A binder for this site on the Rhs-associated protein must cover exposed aromatic side chains while also accommodating the acidic groups, histidines and backbone amides around them, most of which lie in loops. All effects on binding reported here were estimated from structures that were themselves modeled, and none has been tested by experiment.

Target sequence: MNSYDEDLIKDLGLKDLLKYVKVNKKPKIFLDLIEQKFDFAGSKIDWLQTNKHHSKSSNHASLLSDALLFITELKERYLANNLQVIYIGDNLTEFGYQFELRHLEELLVYFLDIPQHHYFISLEGDWCICISFEDYLDFGFSLNKK

Starting minibinder of 66 residues, with two helices joined by a loop: MTPEELEALKLRVLDQYKELYRRVHREEVAEAERRRAAGLPPEDGYLFYTDEMNRALAAYGELAAL

Structure prediction before any mutation:
């Protein structure tokens, strides 16, 4: 377990949030599912090839507040609080972090502190939220049925 | 270096790396649009960065830990 996963788990434990999270030590299957179900534009999902695409450009200073609003809008329109989601970082963390979507707002600040792309993936791979290192916010449903 | 100066340096380096990522993203989107216009299939998926971007992120991570 690398130091980024160790620190994240420690921080969540100190805040009494770890009880909402299932740590998945083998998250590759979910990355494979996304690669199967989504088209890509280079290193990122091709969001123009998704259903109900929502996007926003943010910046370092307002990222958390912009992301919270973005998530609120997605929950109002598409996403129920009882849905299961897995957080996967693209580079620094090795584990996946599974939780009910109702807990995302509380958890988000701890994920965003890690300088990487942040993927929030439905367990069936049918939708994804990405909050990128460069402060882009994107959401879409898969069109692909591979 | 004071703690304030170190934090300011970290923020400047962070901004530089974010701008690198934004440039790469624009290039990737433009290439995807060119492929669609030419009737070519989408590229195979990559969730991980190019070697240049991965090195930049690792370098930023080392700075952030100081």

Each trial mutated the best design so far, called the parent. Trial 1 combined Y17Q and R36Y in the first helix with E43K in the loop. Tyr17 had rested against target Phe133, Arg36 had formed a salt bridge with target Asp46, and Glu43 had no stable partner. Computed binding went down sharply. The variant could not be placed reliably, so loss of the aromatic contact or the charge pair was only a possible cause.

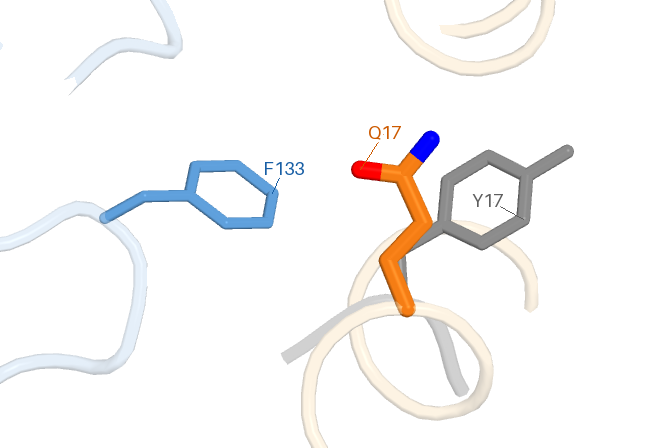
Y17Q overlaid on the parent's pose near target Phe133, with the old side chain gray, the new one orange and target residues blue. In every panel, a dashed line is a polar contact in that particular model; the text goes by what most predictions agree on, which may be fewer bonds.

Trial 2 made G45M at a loop glycine that had grazed target Glu35 and Phe40. The variant was far inferior by the score, and its binding mode was uncertain. The loop probably needed the small size or backbone freedom of glycine here.

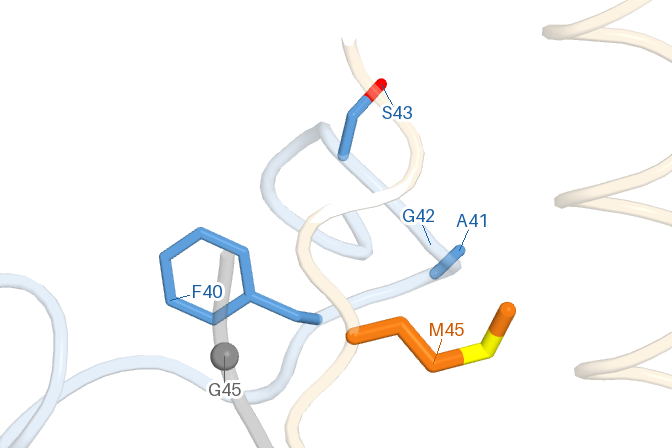
G45M overlaid on the parent's pose beside target Phe40 through Ser43.

Trial 3 introduced Y21W, R22M and A32L along the first helix. Tyr21 had contacted target His117, Phe133 and Glu134, and Ala32 had met target Ala41. Arg22 had paired with target Asp135, hydrogen-bonded to the Glu134 backbone and lain against Tyr136. Computed binding fell steeply, leaving no dependable complex. Methionine cannot reproduce arginine's polar bonds, although crowding by the other two mutations may also have contributed.

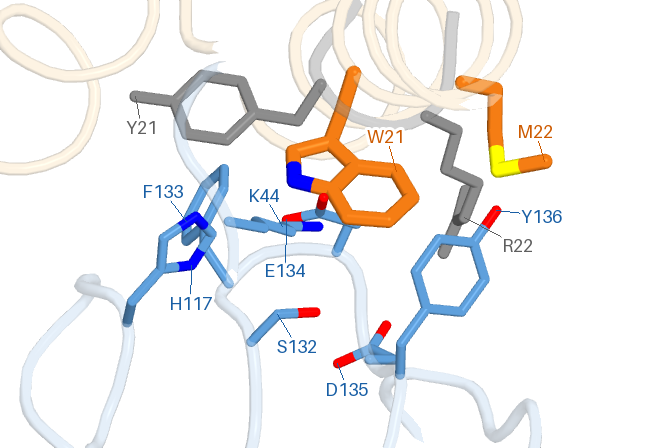
Y21W and R22M overlaid on the parent's pose near target His117 and Phe133 through Tyr136.

In trial 4, L11Y replaced a first-helix leucine that had brushed target His60, and L47I replaced a loop leucine set against target Leu31, Phe40 and Tyr119. The pair proved far inferior by the score. Without a trustworthy placement, added bulk at one position could not be separated from altered branching at the other.

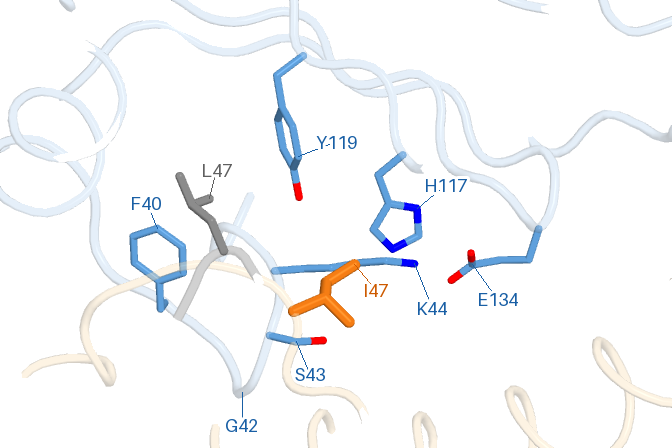
L47I overlaid on the parent's pose near target Phe40, His117 and Tyr119.

Trial 5 changed the loop with E43I and F48N. Glu43 had lacked a lasting contact, while Phe48 had leaned on target Asp90. Computed binding dropped greatly. The modeled complex was unreliable, and the old contacts offered no clear explanation.

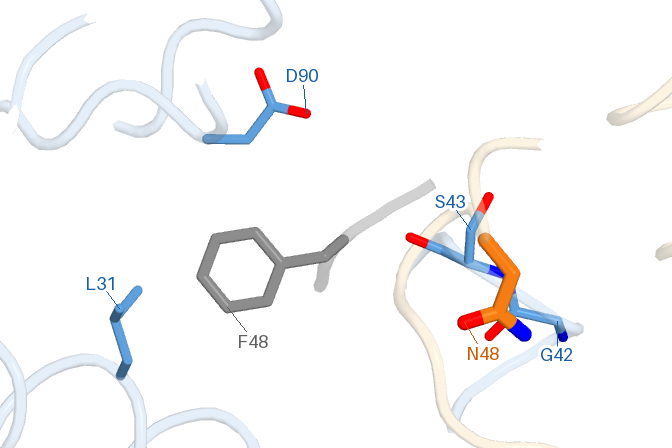
F48N overlaid on the parent's pose near target Leu31, Ser43 and Asp90.

Trial 6 tested R22F alone, replacing the arginine that had engaged target Glu134, Asp135 and Tyr136. By the score, the variant was far inferior. Its placement was uncertain, but phenylalanine offers neither a charge nor a side-chain hydrogen-bond donor, which suggested that this acidic patch needed more than hydrophobic contact.

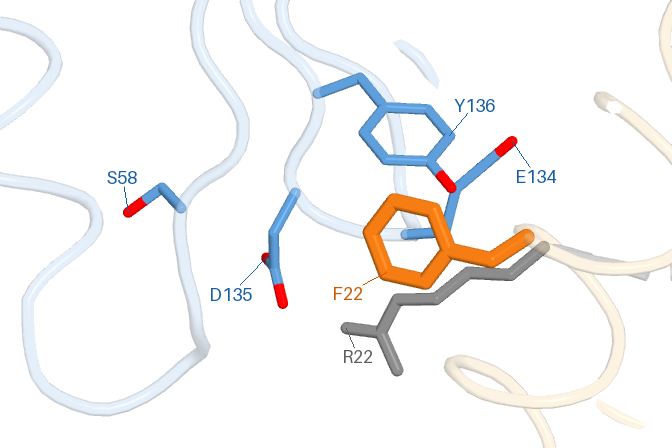
R22F overlaid on the parent's pose near target Glu134, Asp135 and Tyr136.

Trial 7 paired A32I with Y60S. Ala32 had sat against target Ala41, and Tyr60, in the second helix, against target Pro115. Computed binding went down, and the new contacts could not be assigned. Isoleucine may have crowded a close approach, or serine may have given up useful contact with the proline ring.

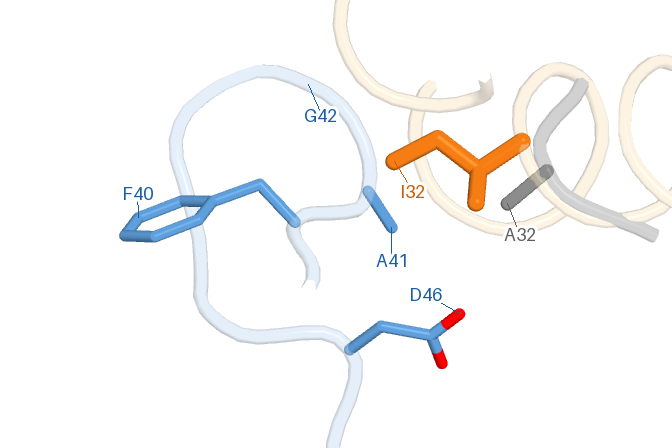
A32I overlaid on the parent's pose near target Phe40, Ala41 and Asp46.

Trial 8 combined R22H, E28I and Y46I. Arg22 had bridged to target Asp135, Glu28 in the first helix had hydrogen-bonded to target Ser43, and both Glu28 and loop residue Tyr46 had touched target Gly42. A large fall in computed binding followed, with no well-defined complex. Shorter, mostly neutral histidine was probably a poor substitute for arginine, though its share was not isolated.

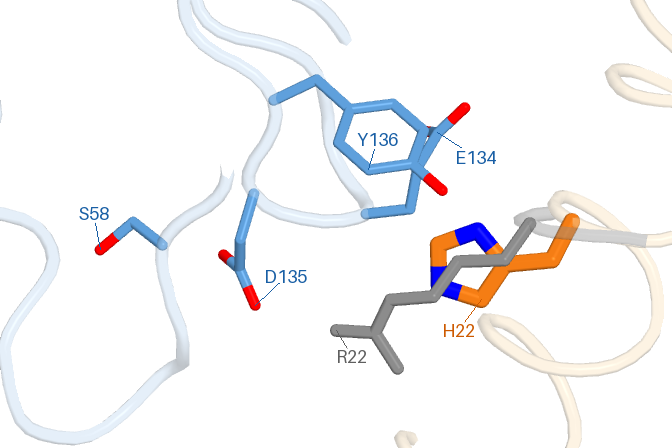
R22H overlaid on the parent's pose near target Ser58 and Glu134 through Tyr136.

Trial 9 made H25R, E28Q and L47G. His25, in the first helix, had contacted target Lys44 and Tyr136, Glu28 had bonded to target Ser43, and Leu47 had met the hydrophobic group around target Phe40. The combination was far inferior by the score, so the starting design remained the parent. No reliable structure emerged, but repulsion between the new arginine and target Lys44 was one possibility.

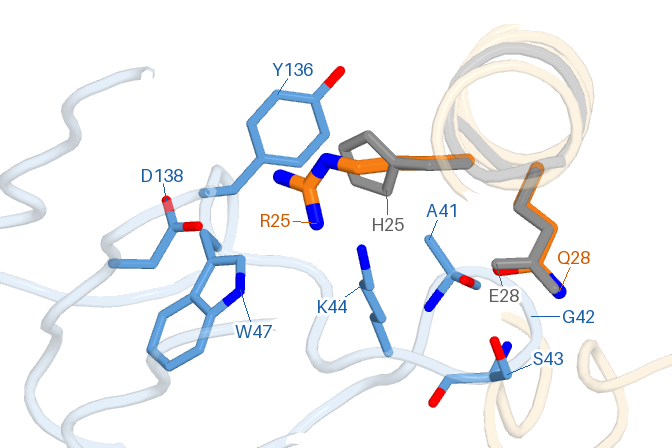
H25R and E28Q overlaid on the parent's pose near target Ser43, Lys44 and Tyr136.

Trial 10 replaced two tyrosines through Y21F and Y46P. Tyr21 had lain among target His117, Phe133 and Glu134, and Tyr46 beside target Gly42. Computed binding went up, and both mutations were carried forward. Phe21 kept the same neighbors, while Pro46 met target Glu35. Elsewhere, Arg36 reached target Gln49, Glu43 hydrogen-bonded to the target's Gly42 backbone and Tyr49 to target Asp90, although His25 no longer pressed against target Lys44. Removing the hydroxyl at position 21, reshaping the loop, or both may have helped.

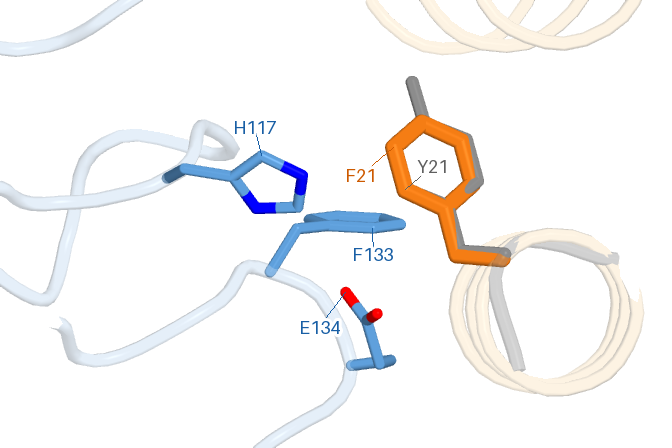
Y21F with target His117, Phe133 and Glu134.

Trial 11 applied F21Y, returning the hydroxyl to the ring that contacted target His117, Phe133 and Glu134. Computed binding went down markedly, and the binder's position became uncertain. Phenylalanine was thus preferred with Pro46 present, perhaps because a hydroxyl was costly to bury there.

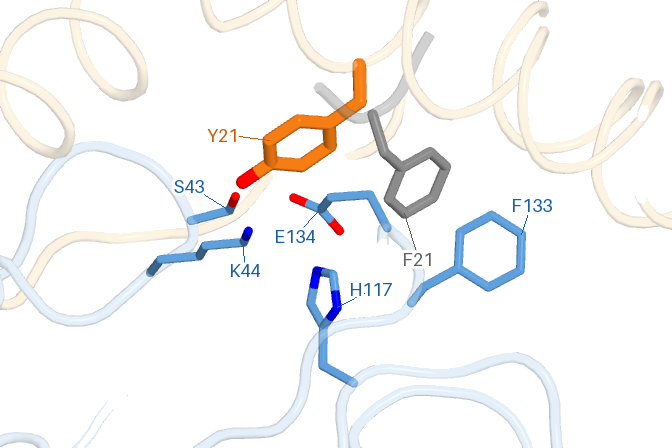
F21Y overlaid on the parent's pose near target His117, Phe133 and Glu134.

Trial 12 brought together R22H, E28L and R36H. The two arginines had formed salt bridges with target Asp135 and Asp46, and Glu28 had hydrogen-bonded to target Ser43. The result was far inferior by the score and gave no credible binding mode. Losing several polar anchors along one helix was the likely cause.

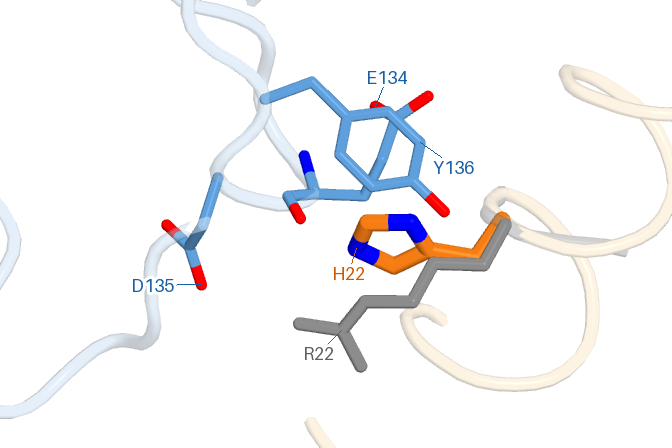
R22H overlaid on the parent's pose beside target Glu134, Asp135 and Tyr136.

Trial 13 introduced K18R, R36F and L47V. Lys18, in the first helix, had lain along target Phe133 and Glu134 and paired with Asp135. Arg36 had engaged target Asp46 and Gln49, while Leu47 only skimmed target Leu31 and Ser43 in this parent. Computed binding fell heavily, and no firm placement was obtained. Loss of the Asp46 salt bridge was a plausible but unisolated contributor.

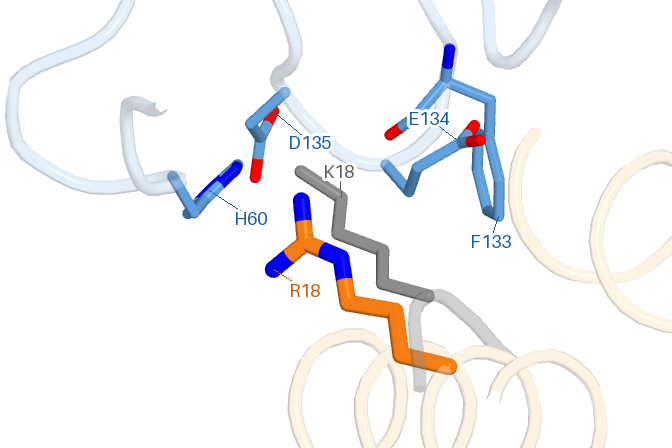
K18R overlaid on the parent's pose near target His60 and Phe133 through Asp135.

Trial 14 made F48A at a loop residue that by then had only slight contact with target Ser43. The variant was far superior by the score and became the parent. Ala48 had no persistent partner, but neighboring Tyr49 gained a hydrogen bond to target His117. Removing a bulky, little-used ring may have let the loop settle more favorably.

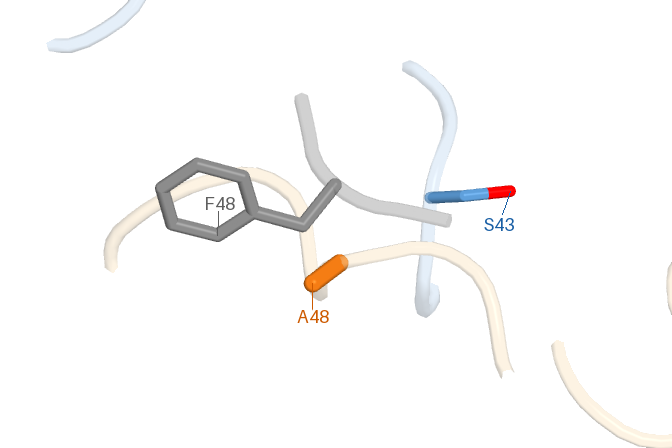
F48A with target Ser43.

Trial 15 tested D44G at a loop aspartate in marginal contact with target Glu35 and Lys146. Computed binding went down, and the parent was retained. Gly44 lightly touched target Glu35, Phe40 and Gly42. Leu14 and Tyr17 gained contact with target Phe133 and Lys18 bonded to target His60, but hydrogen bonds from His25 to target Lys44 and from Glu28 to the target's Ser43 backbone disappeared. These mixed changes did not clearly explain the decline.

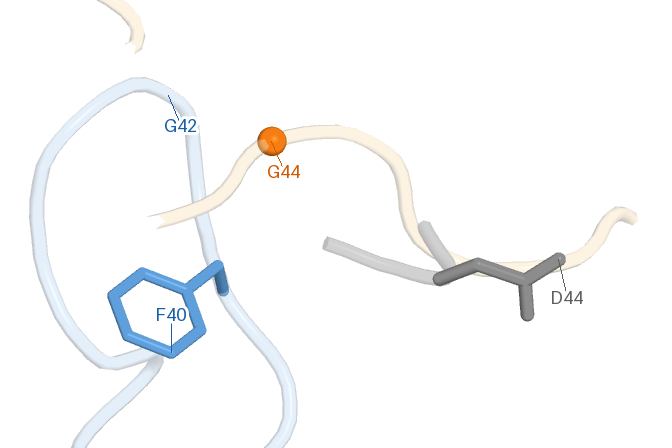
D44G near target Phe40 and Gly42, with the parent overlaid on the new pose.

Trial 16 combined D15L, D44G and L47G. Asp15, in the first helix, had sat near the like charge of target Asp135, Asp44 had grazed target Glu35 and Lys146, and Leu47 had contacted target Gly42 and shared a backbone hydrogen bond with it. Computed binding went up, and all three mutations were kept. Leu15 rested on target His60, Gly44 brushed target Phe40 and Gly42, and the Gly47 backbone bonded to target Asp90. Leu14 and Tyr17 gained contact with target Phe133, while Glu28 lost its hold on target Ser43. Because D44G alone had been unfavorable, the gain probably depended on replacing a repelled charge with a nonpolar contact, on freeing the loop at position 47, or on both.

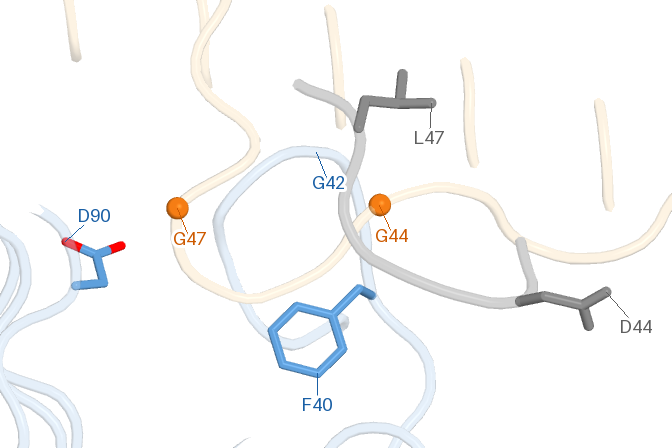
L47G and D44G near target Phe40, Gly42 and Asp90, with the parent overlaid on the new pose.

The design from trial 16 was the best overall and far superior to the start by the score. It carried D15L, Y21F, D44G, Y46P, L47G and F48A, and its interface was predicted with confidence.

Final sequence: MTPEELEALKLRVLLQYKELFRRVHREEVAEAERRRAAGLPPEGGPGAYTDEMNRALAAYGELAAL

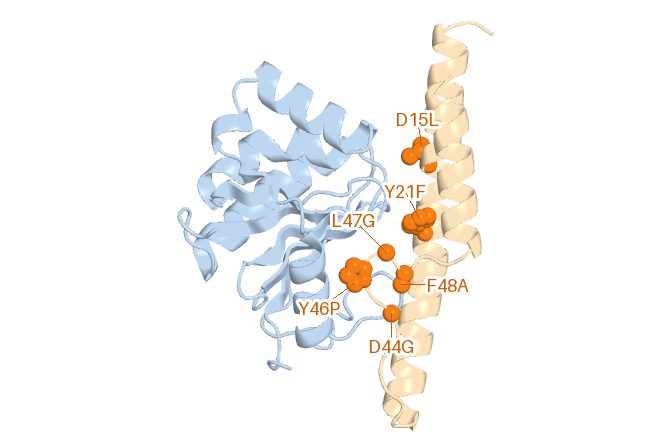
The final complex, with the target pale blue, the binder pale orange and side chains that differ from the start as orange spheres.

Overall, the predictions favored a first helix that combined nonpolar cover with positive charge. Leu14, Tyr17 and Phe21, joined by Leu57 from the second helix, surrounded target Phe133, with phenylalanine preferred to tyrosine at position 21. Lys18 and Arg22 paired with target Asp135, and Arg36 with target Asp46, although only Arg22 was tested alone. Leu15, His25 and the small Ala32 met target His60, Tyr136 and Ala41, respectively.

In the binder's loop, the predictions favored compact residues. Glu43 and Gly45 made backbone hydrogen bonds with target Gly42, Pro46 nestled against target Leu31, Ile34, Glu35 and Phe40, Gly47 bonded to target Asp90, and Tyr49 bonded to target Asp90 and His117. The predictions argued against replacing Arg22, enlarging Gly45 or keeping a bulky ring at position 48 and, more tentatively, against placing an acidic side chain near target Asp135.